# Editing a minibinder against small ubiquitin-related modifier 3-like

The target is the small ubiquitin-related modifier 3-like protein from Rhopalosiphum.

Target sequence: MIFHTSKMAENKGDAHEIKITVNVLGIDNNIIQFSIKKHCHLQKLMDAYYIRSGLDEASITFQIDGKRIHGINTLQDVGIKNNDTIEVYQQQFGGGLYLNYY

Starting binder, the first template: GRARTFLRLVRAMRESDEPEGLARVVRRAYRELRRVDSPEAKAVAREFRELDRRARGMTLAEFRREVRPIMRKLVPLALAELARDGVSIIRSNQ

A model of the two together, with the target as the first chain:
């Protein structure tokens, strides 16, 4: 069979834009697994999580190794590697302040 | 980004508490979606335009009931935009 078909496999093996696998561990202990390029901004990963989970972005934060990560940075800026796990935490929405609404 | 635009449209549709407010968001969704170079997005844009035409005289409850199935189509469109930007969901345990 023709190597234009191989367009296919052989040329596709080039690693000039490698995607990595990143796990996102939700508050509910469920994991959503993403494929994402290292040079993507984390905001894209976070947006995909919001869309998939239905959670409001104001209600949660994202951390890796106990350090909060921010949407403006890329995965490479933060040093996120293949199969790393990002952890989601509930935003403490002013618990005392909310209770003092009245 | 366009995915965030769609996410914000969904939120605005859910939060609208008057028929005219919801109609404005529906018209905004039409304007945003018709600019997307995708047959799927243009089909959803047409659904919003057709609903806007029918919405005169609807109660808010009726209008929300009609909007909801169309609004839900924004989710896969937003995910498709993120996939073009290099972010894809591989697995979900929910």
């Amino acid at each position: 069979m023709i190597f234009h078909t191989s367009k296919m496999a052989e040329n596709k093996g080039d690693a000039h834009e490698i995607k990595i696998t990143v796990n996102v561990l939700g508050i509910d202990n469920n994991i959503i697994q993403f494929s994402i390029k290292k040079h993507c901004h984390l905001q894209k990963l976070m947006d995909a999580y919001y869309i998939r989970s239905g959670l409001d972005e104001a209600s949660i934060t994202f951390q890796i190794d106990g350090k909060r990560i921010h949407g403006i940075n890329t995965l490479q800026d933060v040093g996120i590697k293949n199969n790393d796990t990002i952890e989601v935490y509930q935003q403490q929405f002013g618990g005392g302040l909310y209770l003092n609404y009245y | 980004g366009r995915a965030r635009t769609f996410l914000r449209l969904v939120r605005a549709m859910r939060e609208s508490d008057e028929p005219e407010g919801l109609a404005r968001v529906v018209r905004r969704a039409y304007r945003e979606l018709r600019r997307v170079d995708s047959p799927e997005a243009k089909a959803v844009a047409r659904e919003f335009r057709e609903l806007d035409r029918r919405a005169r005289g609807m109660t808010l409850a009726e209008f929300r009931r009609e909007v909801r199935p169309i609004m839900r189509k924004l989710v896969p469109l937003a995910l498709a935009e993120l996939a073009r930007d290099g972010v894809s969901i591989i697995r979900s345990n929910q």

All structures and effects described here come from computation, not from experiment.

## Variant 1: L82H and S88N

Q: How does the binder respond to L82H in helix 4 and S88N in its strand?

A: The modelled interface deteriorates sharply. In the template, L82 lies against target K44, D47 and A48, and S88 pairs its backbone with target S35. The variant cannot be placed reliably, so its contacts are unknown.

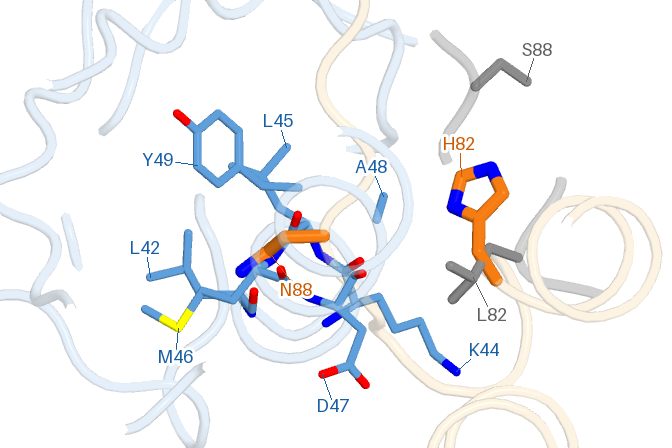
L82H and S88N overlaid on the template's pose near target K44, D47 and A48, with old side chains gray, new ones orange and target residues blue. Throughout, dashed lines are the polar contacts of just the one model drawn; the text goes by what most predictions agree on, which may be fewer bonds.

## Variant 2: I89F and S92L

Q: What do the larger hydrophobic side chains of I89F and S92L do in the strand?

A: Predicted binding is reduced. F89 keeps isoleucine's contacts with target I32 and R52 but loses F34, while L92 gains packing against target N30 and I32. The ring may fit less well than a branched chain, though neither edit is isolated.

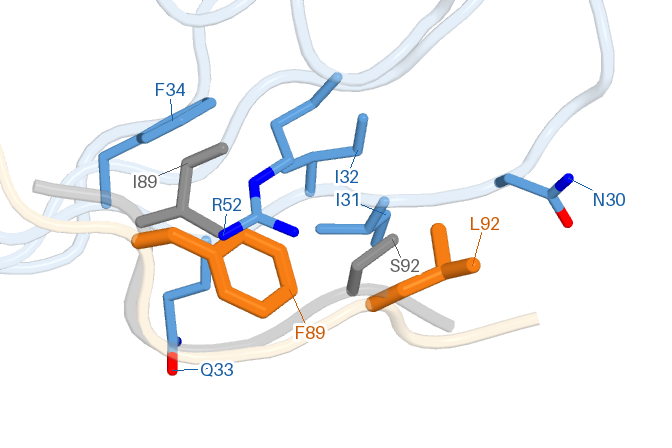
I89F and S92L beside target N30, I32, F34 and R52.

## Variant 3: R4T and I90L

Q: What follows from R4T in helix 1 and I90L in the strand?

A: Predicted affinity is much lower. The template's R4 forms salt bridges with target D47 and E57, and its I90 covers target Q33, F34 and S35. Threonine cannot form salt bridges, but no dependable pose shows the cause.

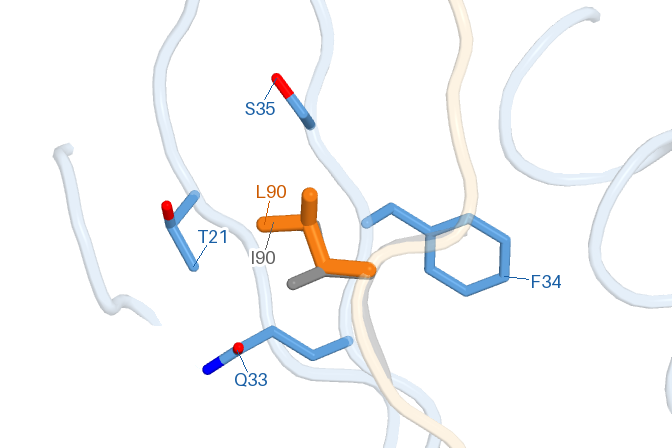
I90L with target T21, Q33, F34 and S35.

## Variant 4: V75Y, G86I and R91E

Q: How do V75Y in helix 4, G86I in the following loop and R91E in the strand fare?

A: They are predicted to impair binding severely. Originally, V75 and G86 only graze the target, and R91 pairs its backbone with target Q33. Isoleucine may strain a turn that glycine allows, but the variant's placement is uncertain.

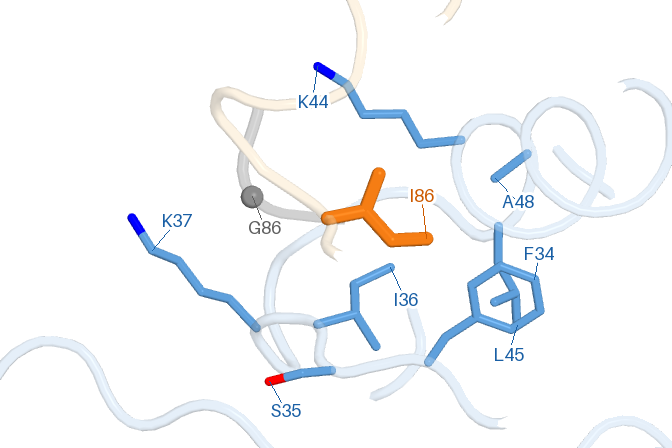
G86I near target S35, I36, K37 and K44.

## Variant 5: D85R and S88T

Q: What happens when D85R reverses a charge in helix 4, alongside S88T?

A: The modelled interface deteriorates. R85 still touches target K44, but aspartate's salt bridge is gone. T88 preserves the backbone bond to target S35, which makes the meeting of positive charges the likelier cause.

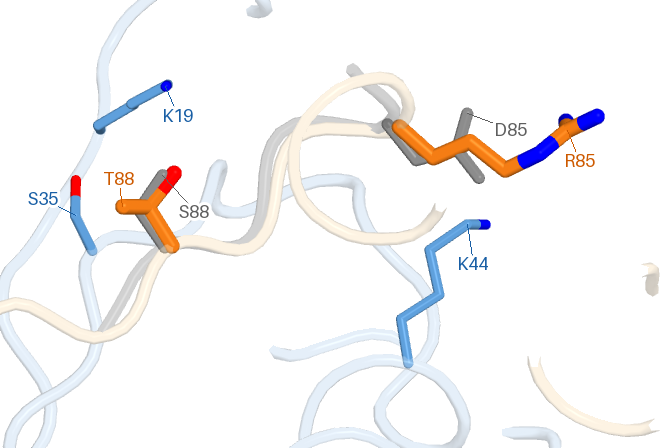
S88T and D85R with target K19, S35 and K44.

## Variant 6: L82P and I90V

Q: What is the effect of L82P in helix 4 with I90V in the strand?

A: Predicted binding is greatly reduced, and no reliable pose emerges. Proline may disrupt the helix facing target K44, D47 and A48, while valine offers target Q33 through S35 less surface than isoleucine.

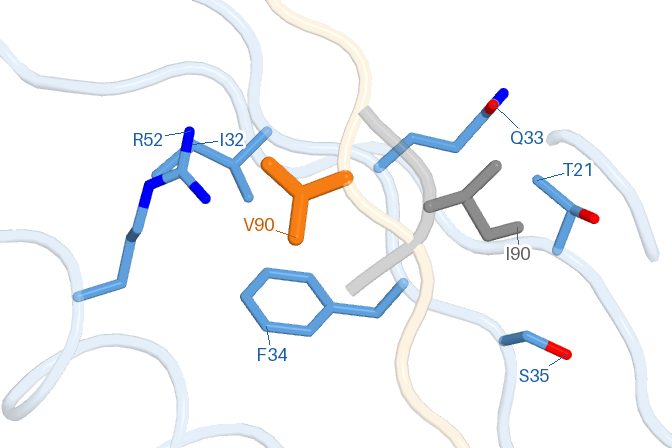
I90V near target T21, Q33, F34 and S35.

## Variant 7: L82Q and S88N

Q: How does the polar pair L82Q and S88N behave?

A: Predicted affinity is far lower, with the binder's position unresolved. Glutamine may suit the surface around target A48 less well than leucine. However, S88N also appears in variant 1, and asparagine tends to be a poor strand former.

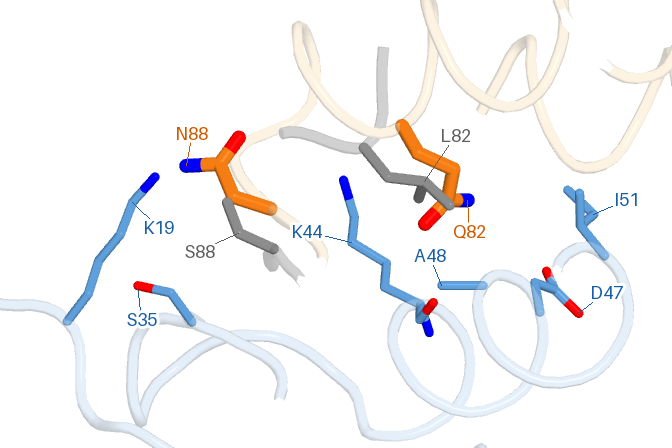
L82Q and S88N beside target S35, K44, D47 and A48.

## Variant 8: G86E and I90P

Q: What comes of G86E in the loop and I90P in the strand?

A: The modelled interface deteriorates badly, leaving no trustworthy pose. I90 shares backbone hydrogen bonding with target Q33, and proline, which lacks an amide hydrogen, plausibly disrupts that pairing.

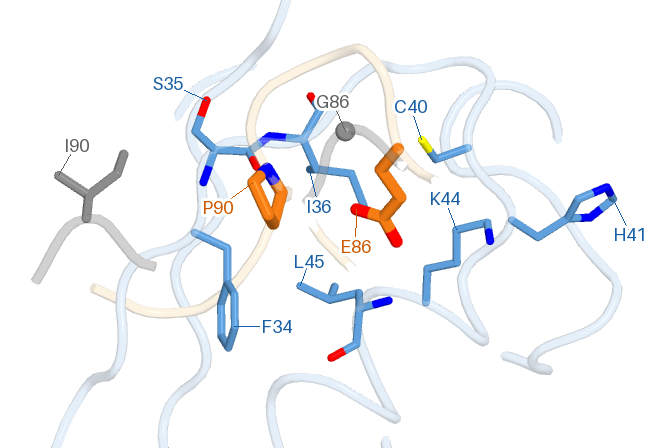
I90P and G86E overlaid on the template's pose near target F34, S35, I36 and K44.

## Variant 9: L82A and V87L

Q: What if L82A trims a helix side chain while V87L enlarges one in the loop?

A: Predicted binding is strongly reduced. The template's V87 nestles against target I36 and K44, and its L82 also meets K44. Leucine may crowd the loop's site, but the new contacts cannot be established.

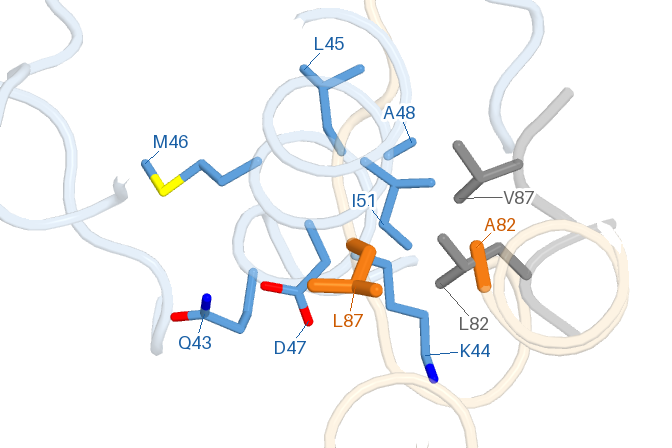
V87L and L82A overlaid on the template's pose near target K44, L45, D47 and A48.

## Variant 10: G1S and R91Y

Q: What do G1S at the N-terminus and R91Y in the strand bring?

A: Predicted binding is improved, and this variant becomes the template. Position 1 still makes no lasting contact, and Y91 keeps the backbone bond to target Q33. Elsewhere, binder R11 gains a salt bridge to target E57, V75 meets target I51, and N93 adds a hydrogen bond to target I31. The benefit may be indirect, since the edited residues' own contacts do not explain it.

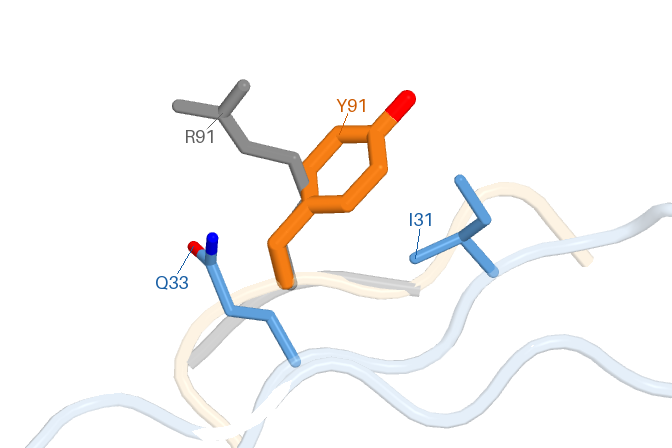
R91Y beside target I31 and Q33.

## Variant 11: V87L and I90V

Q: How does the new template take V87L and I90V?

A: Predicted affinity is much lower. L87 reaches target F34, L45 and A48 in addition to I36 and K44, while V90 loses target F34. Leucine's extra contacts may reflect crowding, or the shorter V90 may be responsible; both edits also accompany earlier large losses.

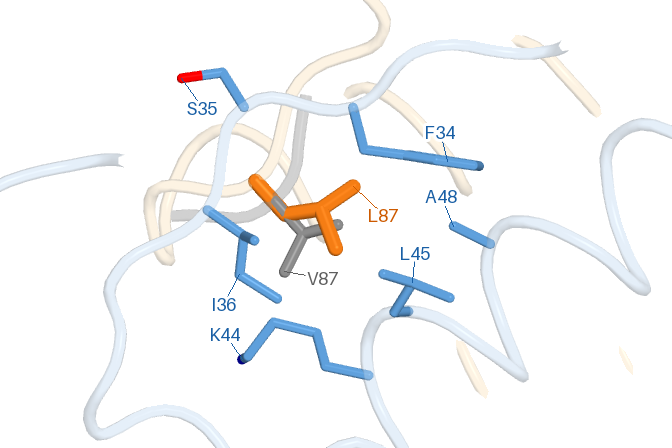
V87L among target F34, I36, K44, L45 and A48.

## Variant 12: R4T and I90L

Q: What do R4T and I90L do on this template?

A: Again they are predicted to impair binding severely. L90 retains isoleucine's contacts, whereas T4 loses the salt bridges to target D47 and E57 and only brushes D47. That suggests position 4 is responsible, without proving it.

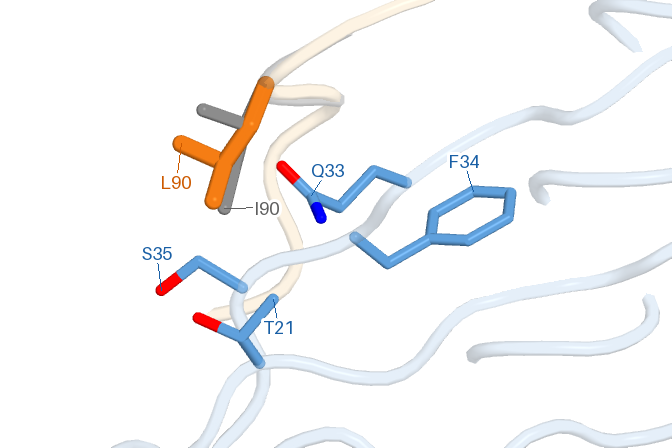
I90L against target T21, Q33, F34 and S35.

## Variant 13: R4Y and I89F

Q: How do the aromatic edits R4Y and I89F fare?

A: The modelled interface deteriorates greatly, and the pose is uncertain. Tyrosine removes the charge facing target D47 and E57. Phenylalanine may fit poorly among target I32, F34 and R52, as variant 2 suggests.

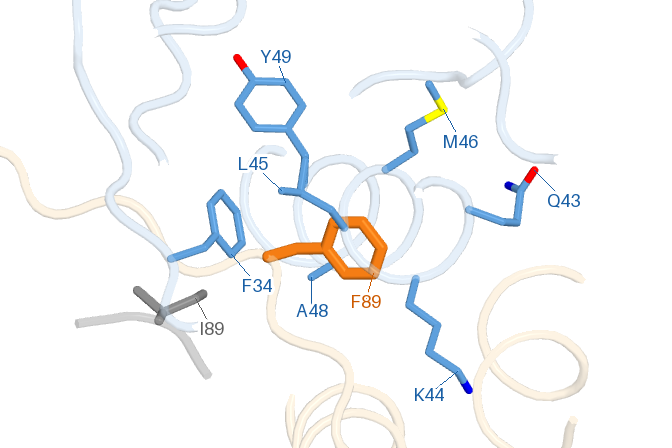
I89F overlaid on the template's pose near target F34, L45 and A48.

## Variant 14: R14E, L82N and I89T

Q: What results from R14E in helix 1 together with L82N and I89T?

A: Predicted affinity is far lower, with no credible placement. R14 only skims target G54, but L82 rests on target D47 and A48, and I89 on target I32, F34 and R52. Making both packing residues polar is a plausible cause.

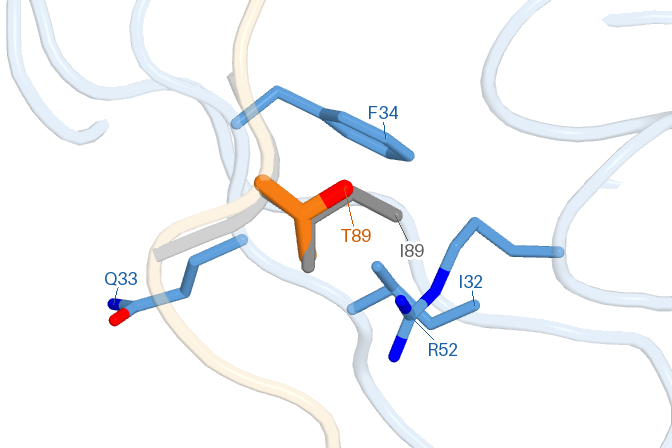
I89T near target I32, F34 and R52.

## Variant 15: L7E, R11M and D85H

Q: What happens with L7E and R11M in helix 1, plus D85H?

A: Predicted binding is reduced. E7 keeps leucine's contact with target I51 but loses Y50, and M11 gives up salt bridges to target D56 and E57. H85 trades the salt bridge with target K44 for a backbone hydrogen bond. Any of these could contribute.

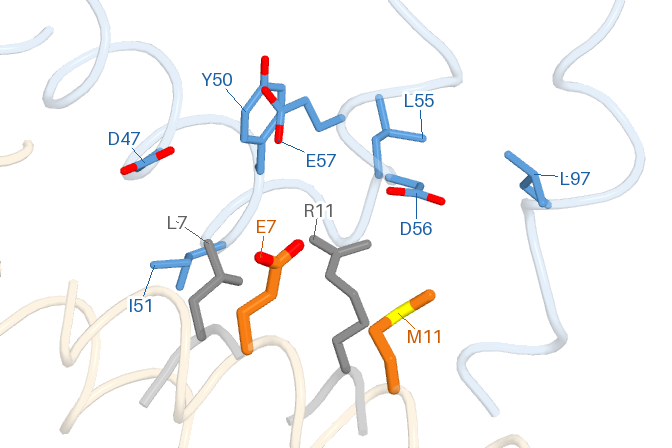
L7E and R11M with target Y50, I51, D56 and E57.

## Variant 16: D85L and S92A

Q: What changes with the nonpolar edits D85L and S92A?

A: Predicted binding is essentially unchanged, and the template stays. L85 touches target K44 without the salt bridge, and A92 exchanges a hydrogen bond to target R52 for packing against I32. Those polar contacts seem dispensable, or new packing offsets their loss.

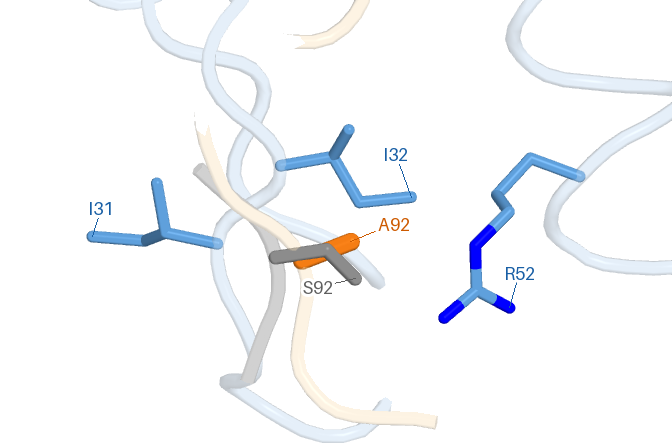
S92A beside target I31, I32 and R52.

## Variant 17: V10L and R11N

Q: How do the adjacent helix 1 edits V10L and R11N perform?

A: The modelled interface improves greatly, and both edits enter the template. Position 10 has no persistent target contact before or after, and N11 loses the salt bridges to target D56 and E57. Binder L7 gains contact with target D47, and L79 with target A48. The helices may settle more favorably, but the contacts hardly explain so large a gain.

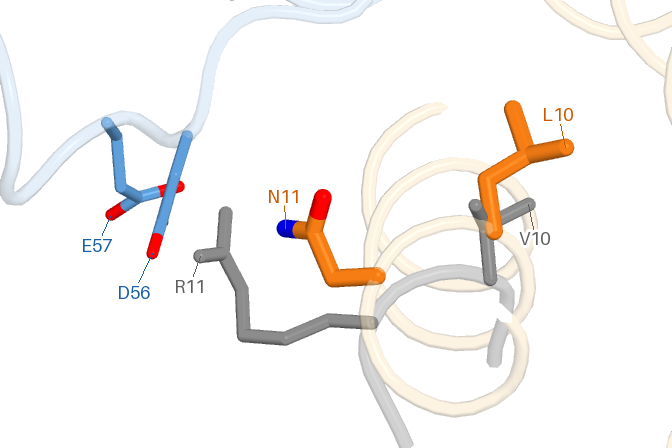
R11N and V10L with target D56 and E57.

## Variant 18: L82A, S88A and Y91R

Q: What do L82A, S88A and the reversion Y91R do together?

A: Predicted affinity is higher, so all three are carried forward. A82 gives up leucine's packing and merely grazes target A48, while A88 and R91 retain backbone bonds to target S35 and Q33. Binder L79 now reaches target R52 and V87 reaches target F34, although R4 loses its bridge to target E57. A smaller residue at 82 may let helix 4 shift; the loss in variant 9 could then stem from V87L or the earlier template.

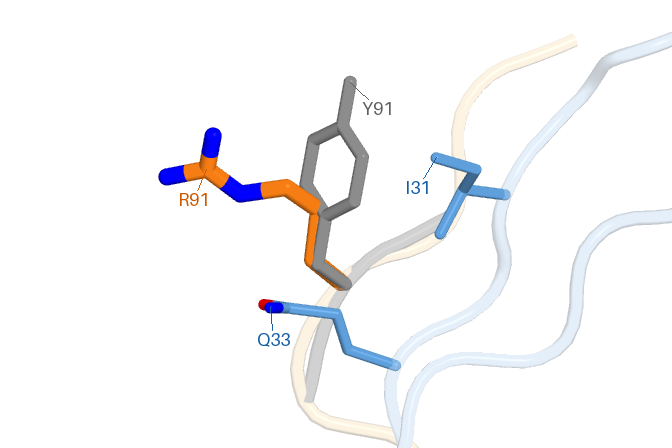
Y91R beside target I31 and Q33.

## Variant 19: R4N, R91G and N93Y

Q: What is the effect of R4N with the strand edits R91G and N93Y?

A: Predicted binding is about the same, and the template is retained. N4 replaces the salt bridge to target D47 with a hydrogen bond, and G91 keeps the backbone bond to target Q33. Where N93 made only glancing contact, Y93 pairs with target I31 and lies across I31 and Q33, perhaps balancing losses elsewhere.

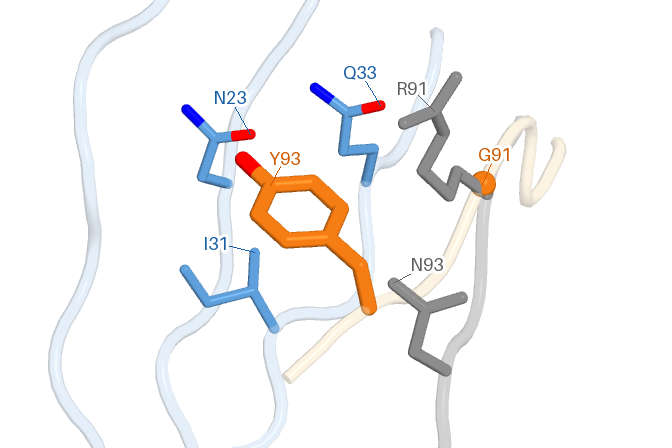
N93Y and R91G with target N23, I31 and Q33.

## The final design

Variant 18 is the best overall, with predicted binding greatly improved over the start. It carries G1S, V10L, R11N, L82A and S88A.

Final sequence: SRARTFLRLLNAMRESDEPEGLARVVRRAYRELRRVDSPEAKAVAREFRELDRRARGMTLAEFRREVRPIMRKLVPLALAEAARDGVAIIRSNQ

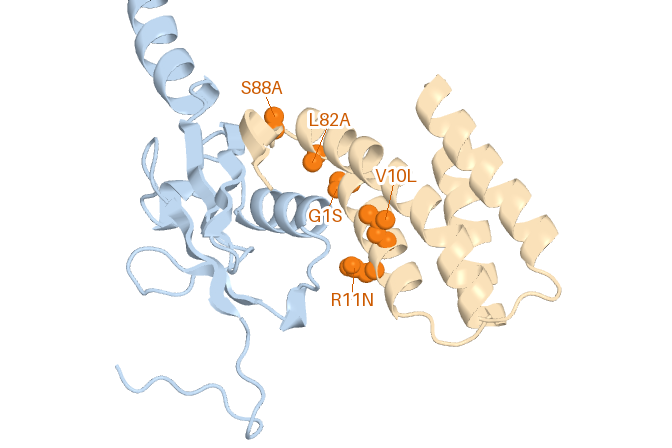
The final complex, with the target pale blue, the binder pale orange and side chains that differ from the start as orange spheres.

## What this target wants from a binder

The predictions favor a binder strand whose positions 88, 90 and 91 pair with the backbone of target S35 and Q33. Alanine serves at 88, and 91 keeps its pairing with very different side chains. Branched hydrophobic residues supply the packing: V87 against target F34, I36, K44 and L45, I89 against target I32, F34 and R52, and I90 across target T21 and Q33 through S35.

On the binder's helices, the models favor leucines at 7 and 79 against target I51, a nonpolar residue at 82, where alanine suffices, and a side chain at 4 that bonds to target D47. Leucine at 10 with asparagine at 11 is favored as a pair, and salt bridges from 11 and 85 appear optional.

Because every edit comes in combination, the cautions are inferences. The predictions argue against proline in helix 4 or the strand, polar residues at 82, replacing G86, enlarging V87 or I89, threonine or tyrosine at 4, asparagine at 88, and a positive charge at 85 facing target K44.